# Fitting a nanobody to a mixed hydrophobic and charged surface

How does a binder cover greasy side chains when charged ones lie close by? Hydrophobic groups gain from leaving water, while charges pay for it unless they find a partner. That is the problem posed by our target, an unannotated protein from Actinomycetota, whose sequence here may be a single domain.

Target: MPSTGDLFIDDISLRDLSHRDRACWIAYVAQDPVMPAGMRVFDYVLLGRTAHLKLLATESPRDLEIAHYVISELDLTEFIDRDVATLSGGERQRVAIARALTQASPIVLLDEPTTALDVGYQQEVLELIDRLRKELKIAVISTMHDLTVSGLYPDSLLLLANGEVVESGTASQVLTAENIAKHYGANVRIIADVSGPIVIPEKNSN

Starting nanobody: QVQLQESGGGLVQPGGSLRLSCAASGTTLKLRAMGWYRQAPGKERELVASIQAFDDTIYAESVEGRFTISRDNVKNTLYLQMNSLKPEDTAMYYCRDILLGSWGQGTQVTVSS

Predicted complex (target, then binder):
Amino acid sequence: MPSTGDLFIDDISLRDLSHRDRACWIAYVAQDPVMPAGMRVFDYVLLGRTAHLKLLATESPRDLEIAHYVISELDLTEFIDRDVATLSGGERQRVAIARALTQASPIVLLDEPTTALDVGYQQEVLELIDRLRKELKIAVISTMHDLTVSGLYPDSLLLLANGEVVESGTASQVLTAENIAKHYGANVRIIADVSGPIVIPEKNSN
Amino acid sequence: QVQLQESGGGLVQPGGSLRLSCAASGTTLKLRAMGWYRQAPGKERELVASIQAFDDTIYAESVEGRFTISRDNVKNTLYLQMNSLKPEDTAMYYCRDILLGSWGQGTQVTVSS
């Protein structure tokens, strides 16, 4: 929750909702999710359904079907019985996303979802998120450090400086040499491309 | 463009029932987070019920047990079954795509003796 102000979904303050009720509206995926040893992938993914359970209830057959569906969509079927603590970084990220998707919240928050991944796995995760958000009709809000990657997949960008939104719009509107110099103090060159602006740090002569 | 059309409102006695419909065109309702809202005169709108991606439902406490939200993906229509209606349920009712903020024209529900 924010330190000041309030957060609303359609005039409903998130601050006024219980933790369980908020989980029906927002799912969160941490940058480095904690995965307890001894828990199977299936059981970890099924935890996403907890927001939809009444007190002391157990998961329904429908909850199990949802978990199986999401596991299949994220190509995790062969890992279903595997201990979550044994997963690689890329596998862990896909499992964490699977848990968030089984929550079926209309909004998913991703905290730097590709930072710990090799380039190939980064691309795989981003393509998967882009496809599934369209299929599941959800909104994805993600933080990212890589300026060029930030321009490839999102419909819109927010540039943050000192905890405030300083620019917003399309990738082309936000990722400009002027904005990056003004707000981040960095010298970059922008190359226009069909897939969006490419941000290249400029190196001074040594 | 997305169009939402509410219908099924009317005048009903306390304890009666109504079924509201929201026909969608220009998009599919399948897997969308949709909601029914209401606004009584002089009050702010409020969420009455919502249906999420896998048909998980959420109800305002004031209507839980009396109202049922559902959708028919073949007819591309969202429903609100309202039973045991009370005078306090009198309001203009709207359907909405929660993420996109699209509003329909609304349908009036009046509960009076």
């Amino acid at each position: 929750m924010p330190s000041t102000g309030d957060l609303f979904i359609d005039d409903i303050s998130l601050r006024d909702l219980s933790h369980r009720d908020r989980a029906c509206w927002i799912a969160y995926v941490a940058q480095d999710p904690v995965m307890p040893a001894g828990m199977r992938v299936f059981d970890y993914v099924l935890l996403g359904r907890t927001a939809h359970l009444k007190l002391l209830a157990t998961e329904s057959p429908r909850d199990l079907e949802i978990a199986h569906y999401v596991i299949s969509e994220l190509d995790l079927t062969e890992f279903i019985d595997r201990d979550v603590a044994t997963l690689s970084g890329g596998e862990r990220q896909r499992v964490a996303i699977a848990r968030a998707l089984t929550q079926a919240s209309p909004i998913v928050l991703l905290d730097e979802p590709t930072t710990a991944l090799d380039v190939g796995y980064q691309q795989e995760v981003l393509e998967l998120i882009d496809r599934l958000r369209k299929e599941l009709k959800i909104a994805v809000i993600s933080t990212m450090h890589d300026l060029t990657v930030s321009g490839l997949y999102p419909d819109s960008l927010l540039l943050l400086a000192n905890g405030e939104v300083v620019e917003s719009g399309t990738a082309s509107q936000v990722l400009t040499a002027e904005n990056i110099a003004k707000h981040y103090g960095a010298n970059v060159r922008i190359i226009a491309d069909v897939s969006g602006p490419i941000v290249i740090p400029e190196k001074n002569s040594n | 463009q997305v169009q939402l059309q509410e219908s099924g409102g009317g005048l009903v006695q306390p304890g009666g029932s109504l079924r509201l419909s929201c026909a969608a065109s220009g998009t599919t309702l399948k897997l969308r987070a949709m909601g029914w809202y209401r606004q009584a005169p002089g009050k702010e709108r409020e969420l009455v019920a919502s249906i999420q991606a896998f048909d998980d439902t959420i109800y305002a406490e004031s209507v839980e047990g009396r109202f049922t939200i559902s959708r028919d993906n073949v007819k591309n229509t969202l429903y609100l079954q309202m039973n045991s209606l009370k005078p306090e349920d009198t309001a203009m009712y709207y359907c909405r795509d929660i993420l996109l903020g699209s509003w329909g024209q609304g349908t009036q529900v009046t509960v009076s003796s």

Residues are numbered sequentially along each chain, not by an antibody scheme, and CDR1 to CDR3 are the nanobody's binding loops. All structures and outcomes come from computation, not experiment. Each candidate is made from the current lead and compared with it, beginning with the starting nanobody.

## 1. Asp55→Leu

The binder's Asp55, in CDR2, has no lasting contact with the target. Can leucine here be regarded as beneficial?

Prediction: No, it is strongly detrimental. The candidate cannot be placed reliably on the target. The contacts do not explain why, though aspartate may support the loop's shape.

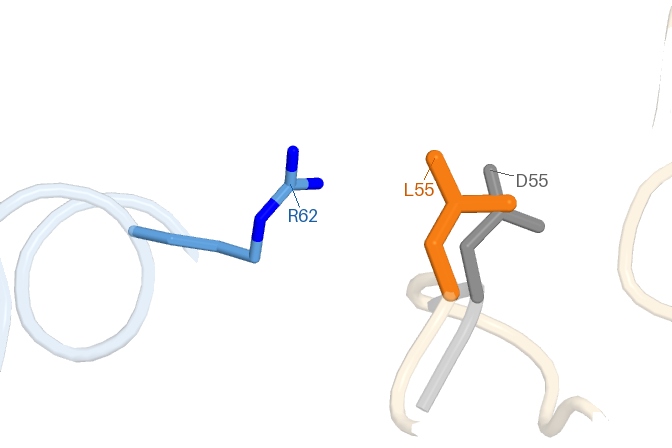
Asp55→Leu is shown with target Arg62, with the old side chain gray, the new one orange and the target blue. Dashes in these pictures mark polar contacts in a single prediction; only those that persist from model to model count as bonds in the text.

## 2. Leu99→Lys

In CDR3, Leu99 rests against target Pro106, Ile138 and Ala139. If we introduce lysine, what happens to binding?

Prediction: Binding decreases. Lys99 keeps target Ile138 and Ala139 but trades Pro106 for Lys137, while binder Ser50 picks up target Trp25. A positive charge probably suits neither the hydrophobic patch nor the neighboring lysine.

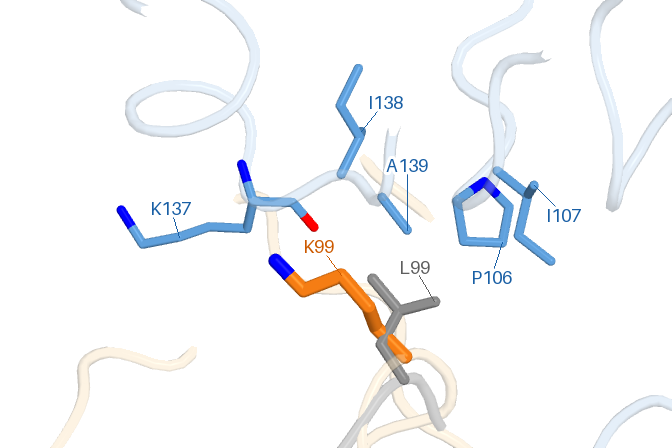
Leu99→Lys is shown with target Pro106, Ile107, Lys137, Ile138 and Ala139.

## 3. Phe54→Val

Phe54, in CDR2, lies against target Ile66, Tyr69 and Ala104 and makes a backbone hydrogen bond to Arg62. Does valine make this a weaker binder?

Prediction: Yes, much weaker. No dependable binding arrangement emerges. Valine is hydrophobic too, but is probably too short to fill the ring's place against the target helix.

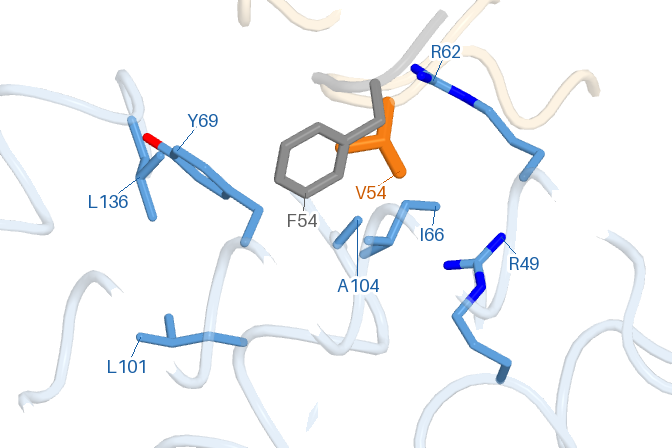
Phe54→Val appears among target residues including Arg62, Ile66, Tyr69 and Ala104.

## 4. Asp56→Ser/Ile98→Tyr

Asp56, in CDR2, forms a salt bridge with target Arg49 and touches His52. Ile98, in CDR3, meets target Trp25. Do serine and tyrosine in their places help engage the target?

Prediction: No, they do great harm. The model gives no trustworthy complex. Lost charge or added bulk could be responsible, and this pair cannot separate them.

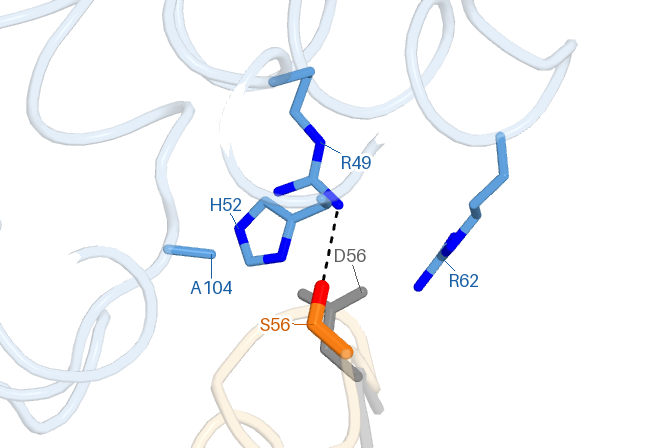
Asp56→Ser is shown with target Arg49, His52, Arg62 and Ala104.

## 5. Leu31→Trp/Phe54→Tyr

Leu31, in CDR1, touches target Leu136, and binder Phe54 sits against target Ile66, Tyr69 and Ala104. Suppose we enlarge both: what happens to binding?

Prediction: It stays about the same, and the changes are not kept. Trp31 still meets target Leu136. Tyr54 swaps target Tyr69 for Leu136 and retains the other contacts, including the backbone hydrogen bond. Both sites seem to tolerate these rings, although opposing effects could cancel.

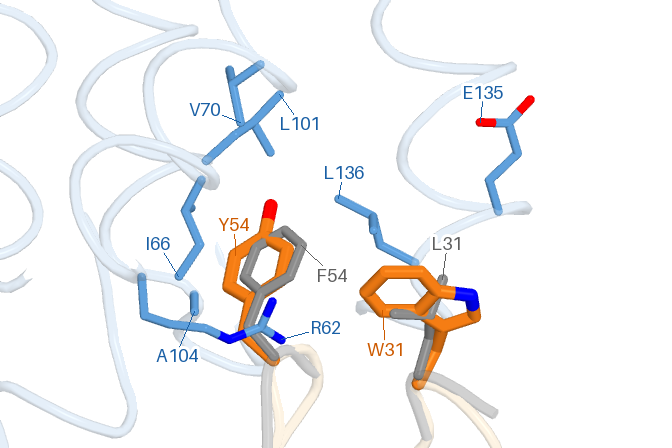
Leu31→Trp/Phe54→Tyr appears with target residues including Arg62, Ile66, Ala104 and Leu136.

## 6. Asp56→Asn/Leu99→Met

Binder Asp56 pairs with target Arg49, while binder Leu99 covers the patch around target Ile138. Do a neutral amide and a flexible methionine weaken binding?

Prediction: Yes, severely. The nanobody finds no convincing position. Losing the salt bridge, the leucine's branched shape or both may be to blame.

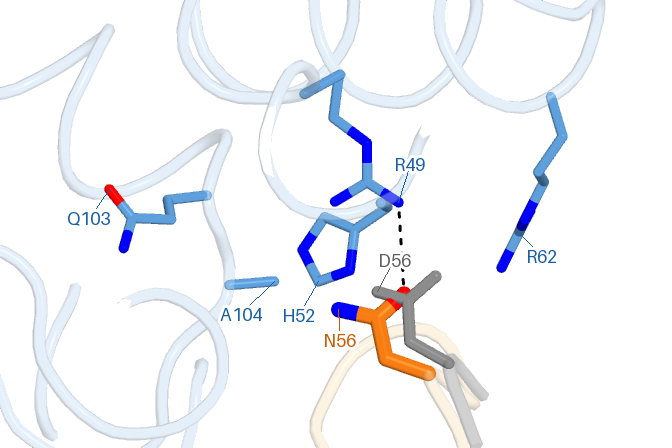
Asp56→Asn is shown with target Arg49, His52, Arg62, Gln103 and Ala104.

## 7. Ala33→Ser/Ile98→Val

Ala33, in CDR1, touches target Pro106, and Ile98, in CDR3, touches target Trp25. Is it beneficial to add a hydroxyl to the first and trim a carbon from the second?

Prediction: Yes, it is beneficial, and this candidate becomes the current lead. Ser33 keeps target Pro106, while Val98 reaches both Trp25 and Pro106. Binder Ser50, Ala53 and Leu99 gain target Trp25, Ala104 and Ile107, respectively. The loops may be settling closer, though neither change can be credited alone.

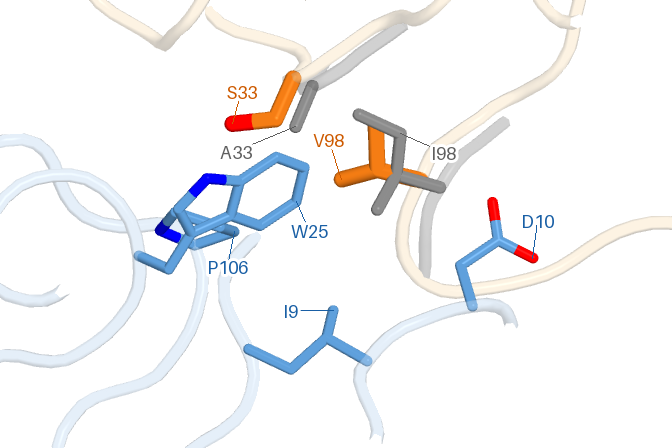
Ala33→Ser/Ile98→Val is shown with target Ile9, Asp10, Trp25 and Pro106.

## 8. Asp56→Asn

In the current lead, Asp56 makes its salt bridge to target Arg49 and both touches and hydrogen-bonds to His52. What happens to binding with asparagine as the only change?

Prediction: Binding decreases. Asn56 hydrogen-bonds to both target residues and still leans on His52, but the salt bridge is gone. Because the shape is nearly unchanged, the charge itself appears to matter.

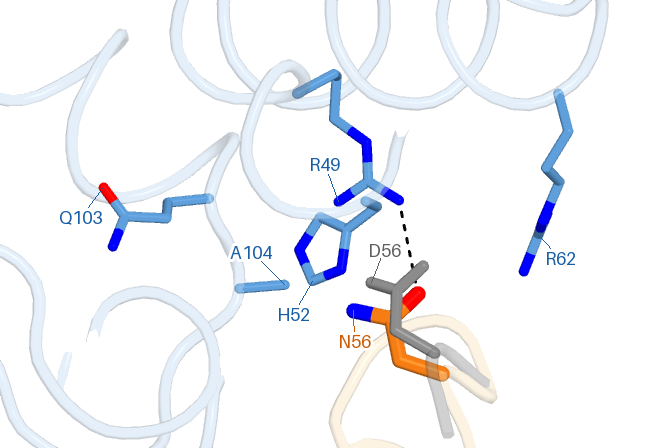
Asp56→Asn appears with target Arg49, His52, Arg62, Gln103 and Ala104.

## 9. Leu99→Gln

Binder Leu99 now nestles among target Pro106, Ile107, Ile138 and Ala139. Does glutamine make this a weaker binder?

Prediction: Yes, far weaker. Gln99 only grazes target Pro106, Lys137, Ile138 and Ala139. New packing of binder Leu31 and Arg96 against target Leu136 and Asp10 does not compensate. Even an uncharged polar group seems ill suited to this patch.

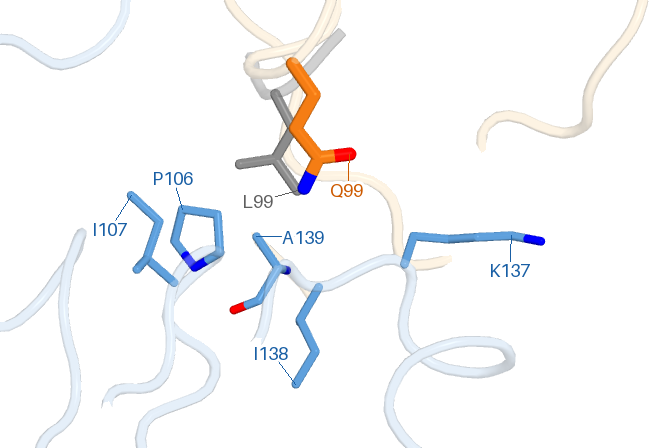
Leu99→Gln is shown with target Pro106, Ile107, Lys137, Ile138 and Ala139.

## 10. Arg96→Lys/Leu99→Tyr

In CDR3, Arg96 forms a salt bridge with target Asp10, and Leu99 occupies that same hydrophobic patch. Can lysine and tyrosine be counted as an improvement?

Prediction: No, they are highly detrimental. No reliable complex is found. Lysine keeps the charge but lacks arginine's reach, and tyrosine may be too bulky, so either could be the cause.

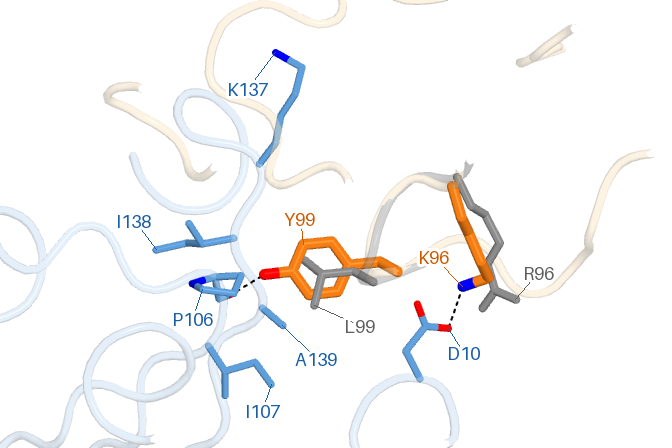
Arg96→Lys/Leu99→Tyr appears with target residues including Asp10, Pro106, Ile107 and Ile138.

## 11. Gln52→Phe

Gln52, in CDR2, touches target Pro106. If we put phenylalanine there, what happens to binding?

Prediction: Binding increases, and Phe52 joins the current lead. Its ring spans target Cys24, Trp25 and Pro106, while binder Ile58 exchanges target Trp25 for Asp21. A nonpolar ring probably covers this hydrophobic surface better than an amide does.

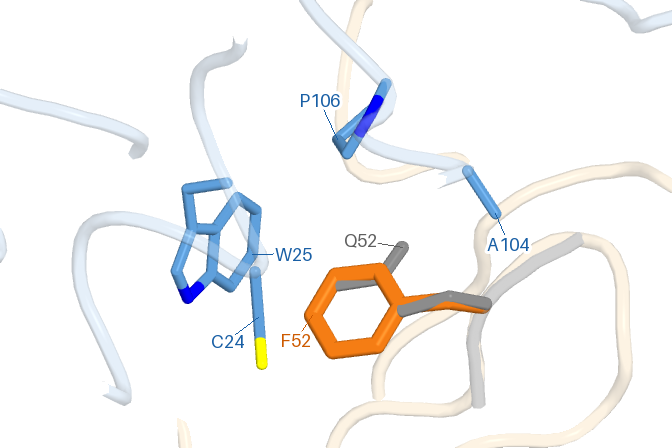
Gln52→Phe is shown with target Cys24, Trp25, Ala104 and Pro106.

## 12. Asp56→Gly/Asp97→Tyr

Binder Asp56 engages target Arg49 and His52, whereas Asp97, in CDR3, has no regular target partner. Does replacing both acids weaken binding?

Prediction: Yes, greatly. Gly56 holds no contact, and Tyr97 merely brushes target Asp10. Binder Leu99 gains a backbone hydrogen bond to target Asp10 but leaves Pro106 and Ile138. The lost salt bridge and a disturbed CDR3 may both contribute.

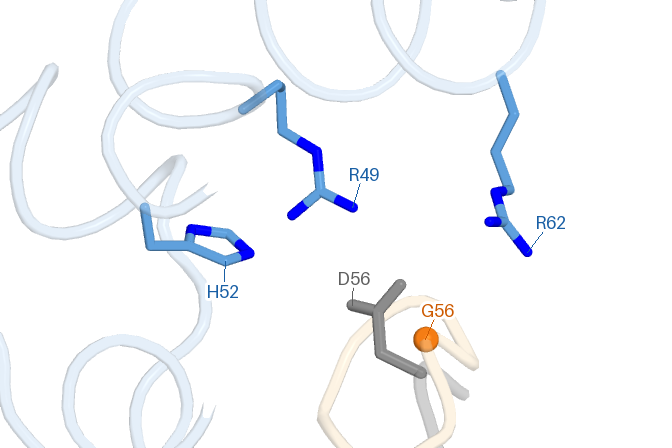
Asp56→Gly is shown with target Arg49, His52 and Arg62.

## 13. Phe52→Gly/Asp97→Thr

Binder Phe52 covers target Cys24, Trp25 and Pro106, while binder Asp97 makes no lasting contact. Are glycine and threonine beneficial here?

Prediction: No, they are very detrimental. Neither keeps hold of the target, and binder Ser33 loses target Pro106. Removing the ring probably leaves a gap, though an indirect role for Asp97 cannot be excluded.

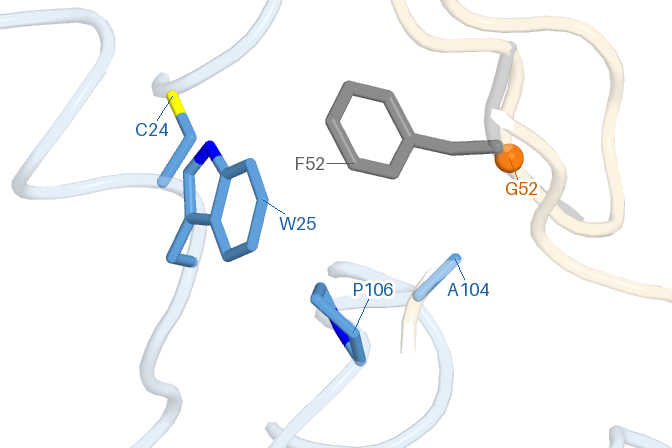
Phe52→Gly appears with target Cys24, Trp25, Ala104 and Pro106.

## 14. Phe52→Leu/Ile58→Leu

In CDR2, Phe52 and Ile58 share target Cys24. The first also meets target Trp25 and Pro106, the second Asp21. What happens to binding if both become leucine?

Prediction: It stays roughly put, so the current lead stands. Leu52 touches only target Cys24, while Leu58 meets Cys24 and Trp25. One leucine may recover part of what the other gives up.

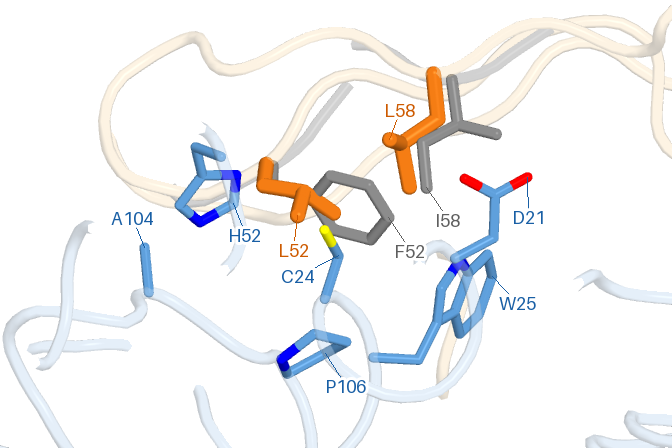
Phe52→Leu/Ile58→Leu is shown with target residues including Asp21, Cys24, Trp25 and Pro106.

## 15. Val98→Met

Val98, in CDR3, contacts target Trp25 and Pro106. Does methionine make this a weaker binder?

Prediction: Yes, weaker. Met98 keeps Trp25 but loses Pro106, although binder Phe54 regains its backbone hydrogen bond to target Arg62. Isoleucine also missed that proline, which suggests that a compact side chain seats better.

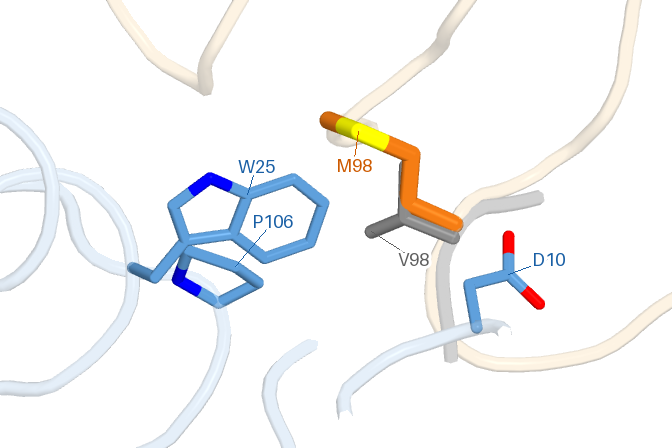
Val98→Met is shown with target Asp10, Trp25 and Pro106.

## 16. Leu31→Phe

In the current lead, Leu31 of CDR1 lightly brushes target Glu135 and Leu136. Can phenylalanine be regarded as beneficial?

Prediction: Yes, it is beneficial, and the change is carried forward. Phe31 rests against target Leu136, plausibly firming up a loose hydrophobic contact. Tryptophan also reached that residue without a gain, but it is larger and came with another change in an earlier design.

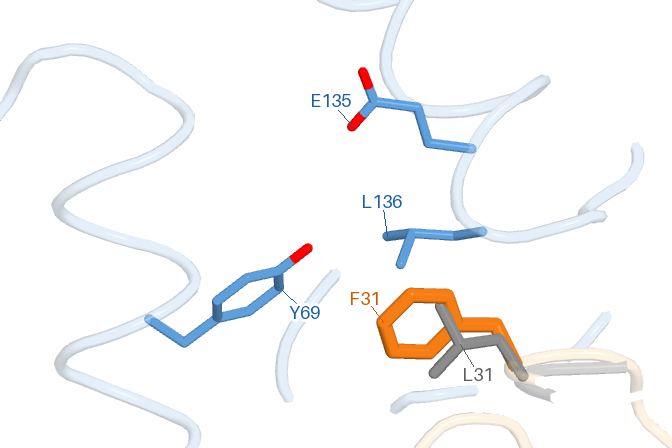
Leu31→Phe appears with target Tyr69, Glu135 and Leu136.

## 17. Ser33→Ala/Val98→Ile

Binder Ser33 and Val98 both touch target Pro106, and the valine also meets target Trp25. If we restore the starting residues, what happens to binding?

Prediction: Binding decreases, so serine and valine stay. Ala33 retains target Pro106, but Ile98 reaches only Trp25. The lost contact points toward position 98, although the two changes again come together.

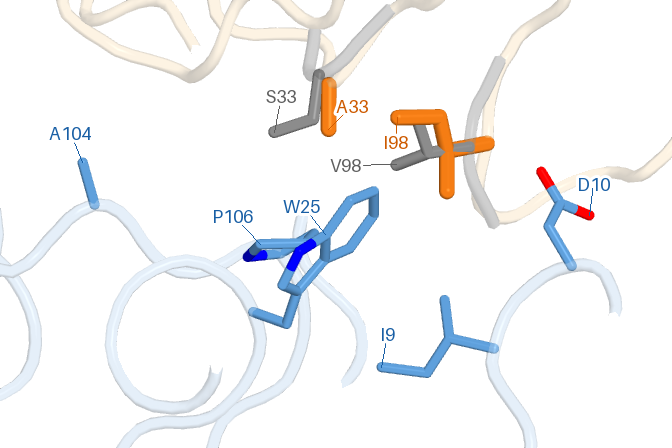
Ser33→Ala/Val98→Ile is shown with target Ile9, Asp10, Trp25, Ala104 and Pro106.

## What does this target want?

The best design is candidate 16, which carries Leu31→Phe/Ala33→Ser/Gln52→Phe/Ile98→Val. It is predicted to bind far better than the starting nanobody, with moderate confidence in the modelled interface.

Final nanobody: QVQLQESGGGLVQPGGSLRLSCAASGTTLKFRSMGWYRQAPGKERELVASIFAFDDTIYAESVEGRFTISRDNVKNTLYLQMNSLKPEDTAMYYCRDVLLGSWGQGTQVTVSS

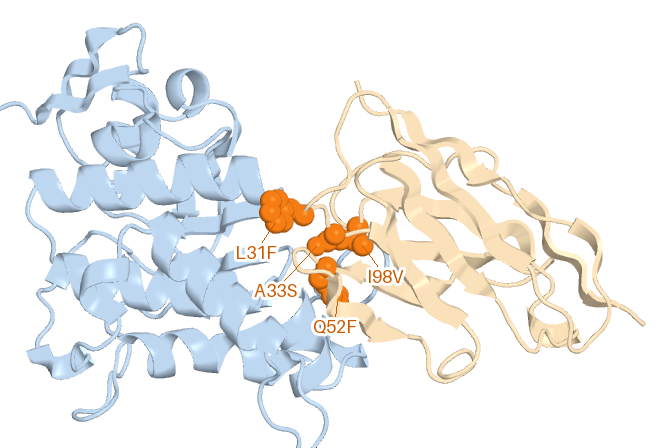
The final complex shows the target in pale blue and the binder in pale orange, with side chains that differ from the start as orange spheres.

The predictions favor hydrophobic side chains sized to their sites. Aromatic rings suit binder position 31 against target Leu136, position 52 across Cys24, Trp25 and Pro106, and position 54 against Ile66, Tyr69, Val70 and Ala104. Around target Pro106, they favor a compact valine at binder position 98, paired with serine at 33. Leucine at 99 suits the patch formed by target Pro106, Ile107, Ile138 and Ala139.

They also favor keeping charges paired: binder Asp56 with target Arg49 and, less directly tested, binder Arg96 with target Asp10. The framework adds contacts from residues that no candidate changes. Its Tyr37 hydrogen-bonds to target Asp10, its Leu47 meets target Ile12 and Trp25, and its Glu64 pairs with target Lys54.

What should a binder avoid? The predictions argue against a polar or charged residue at 99, a neutral one at 56, a small one at 54 and a long one at 98. They also disfavor leucine in place of Asp55, a reminder that a residue can matter without steadily touching the target.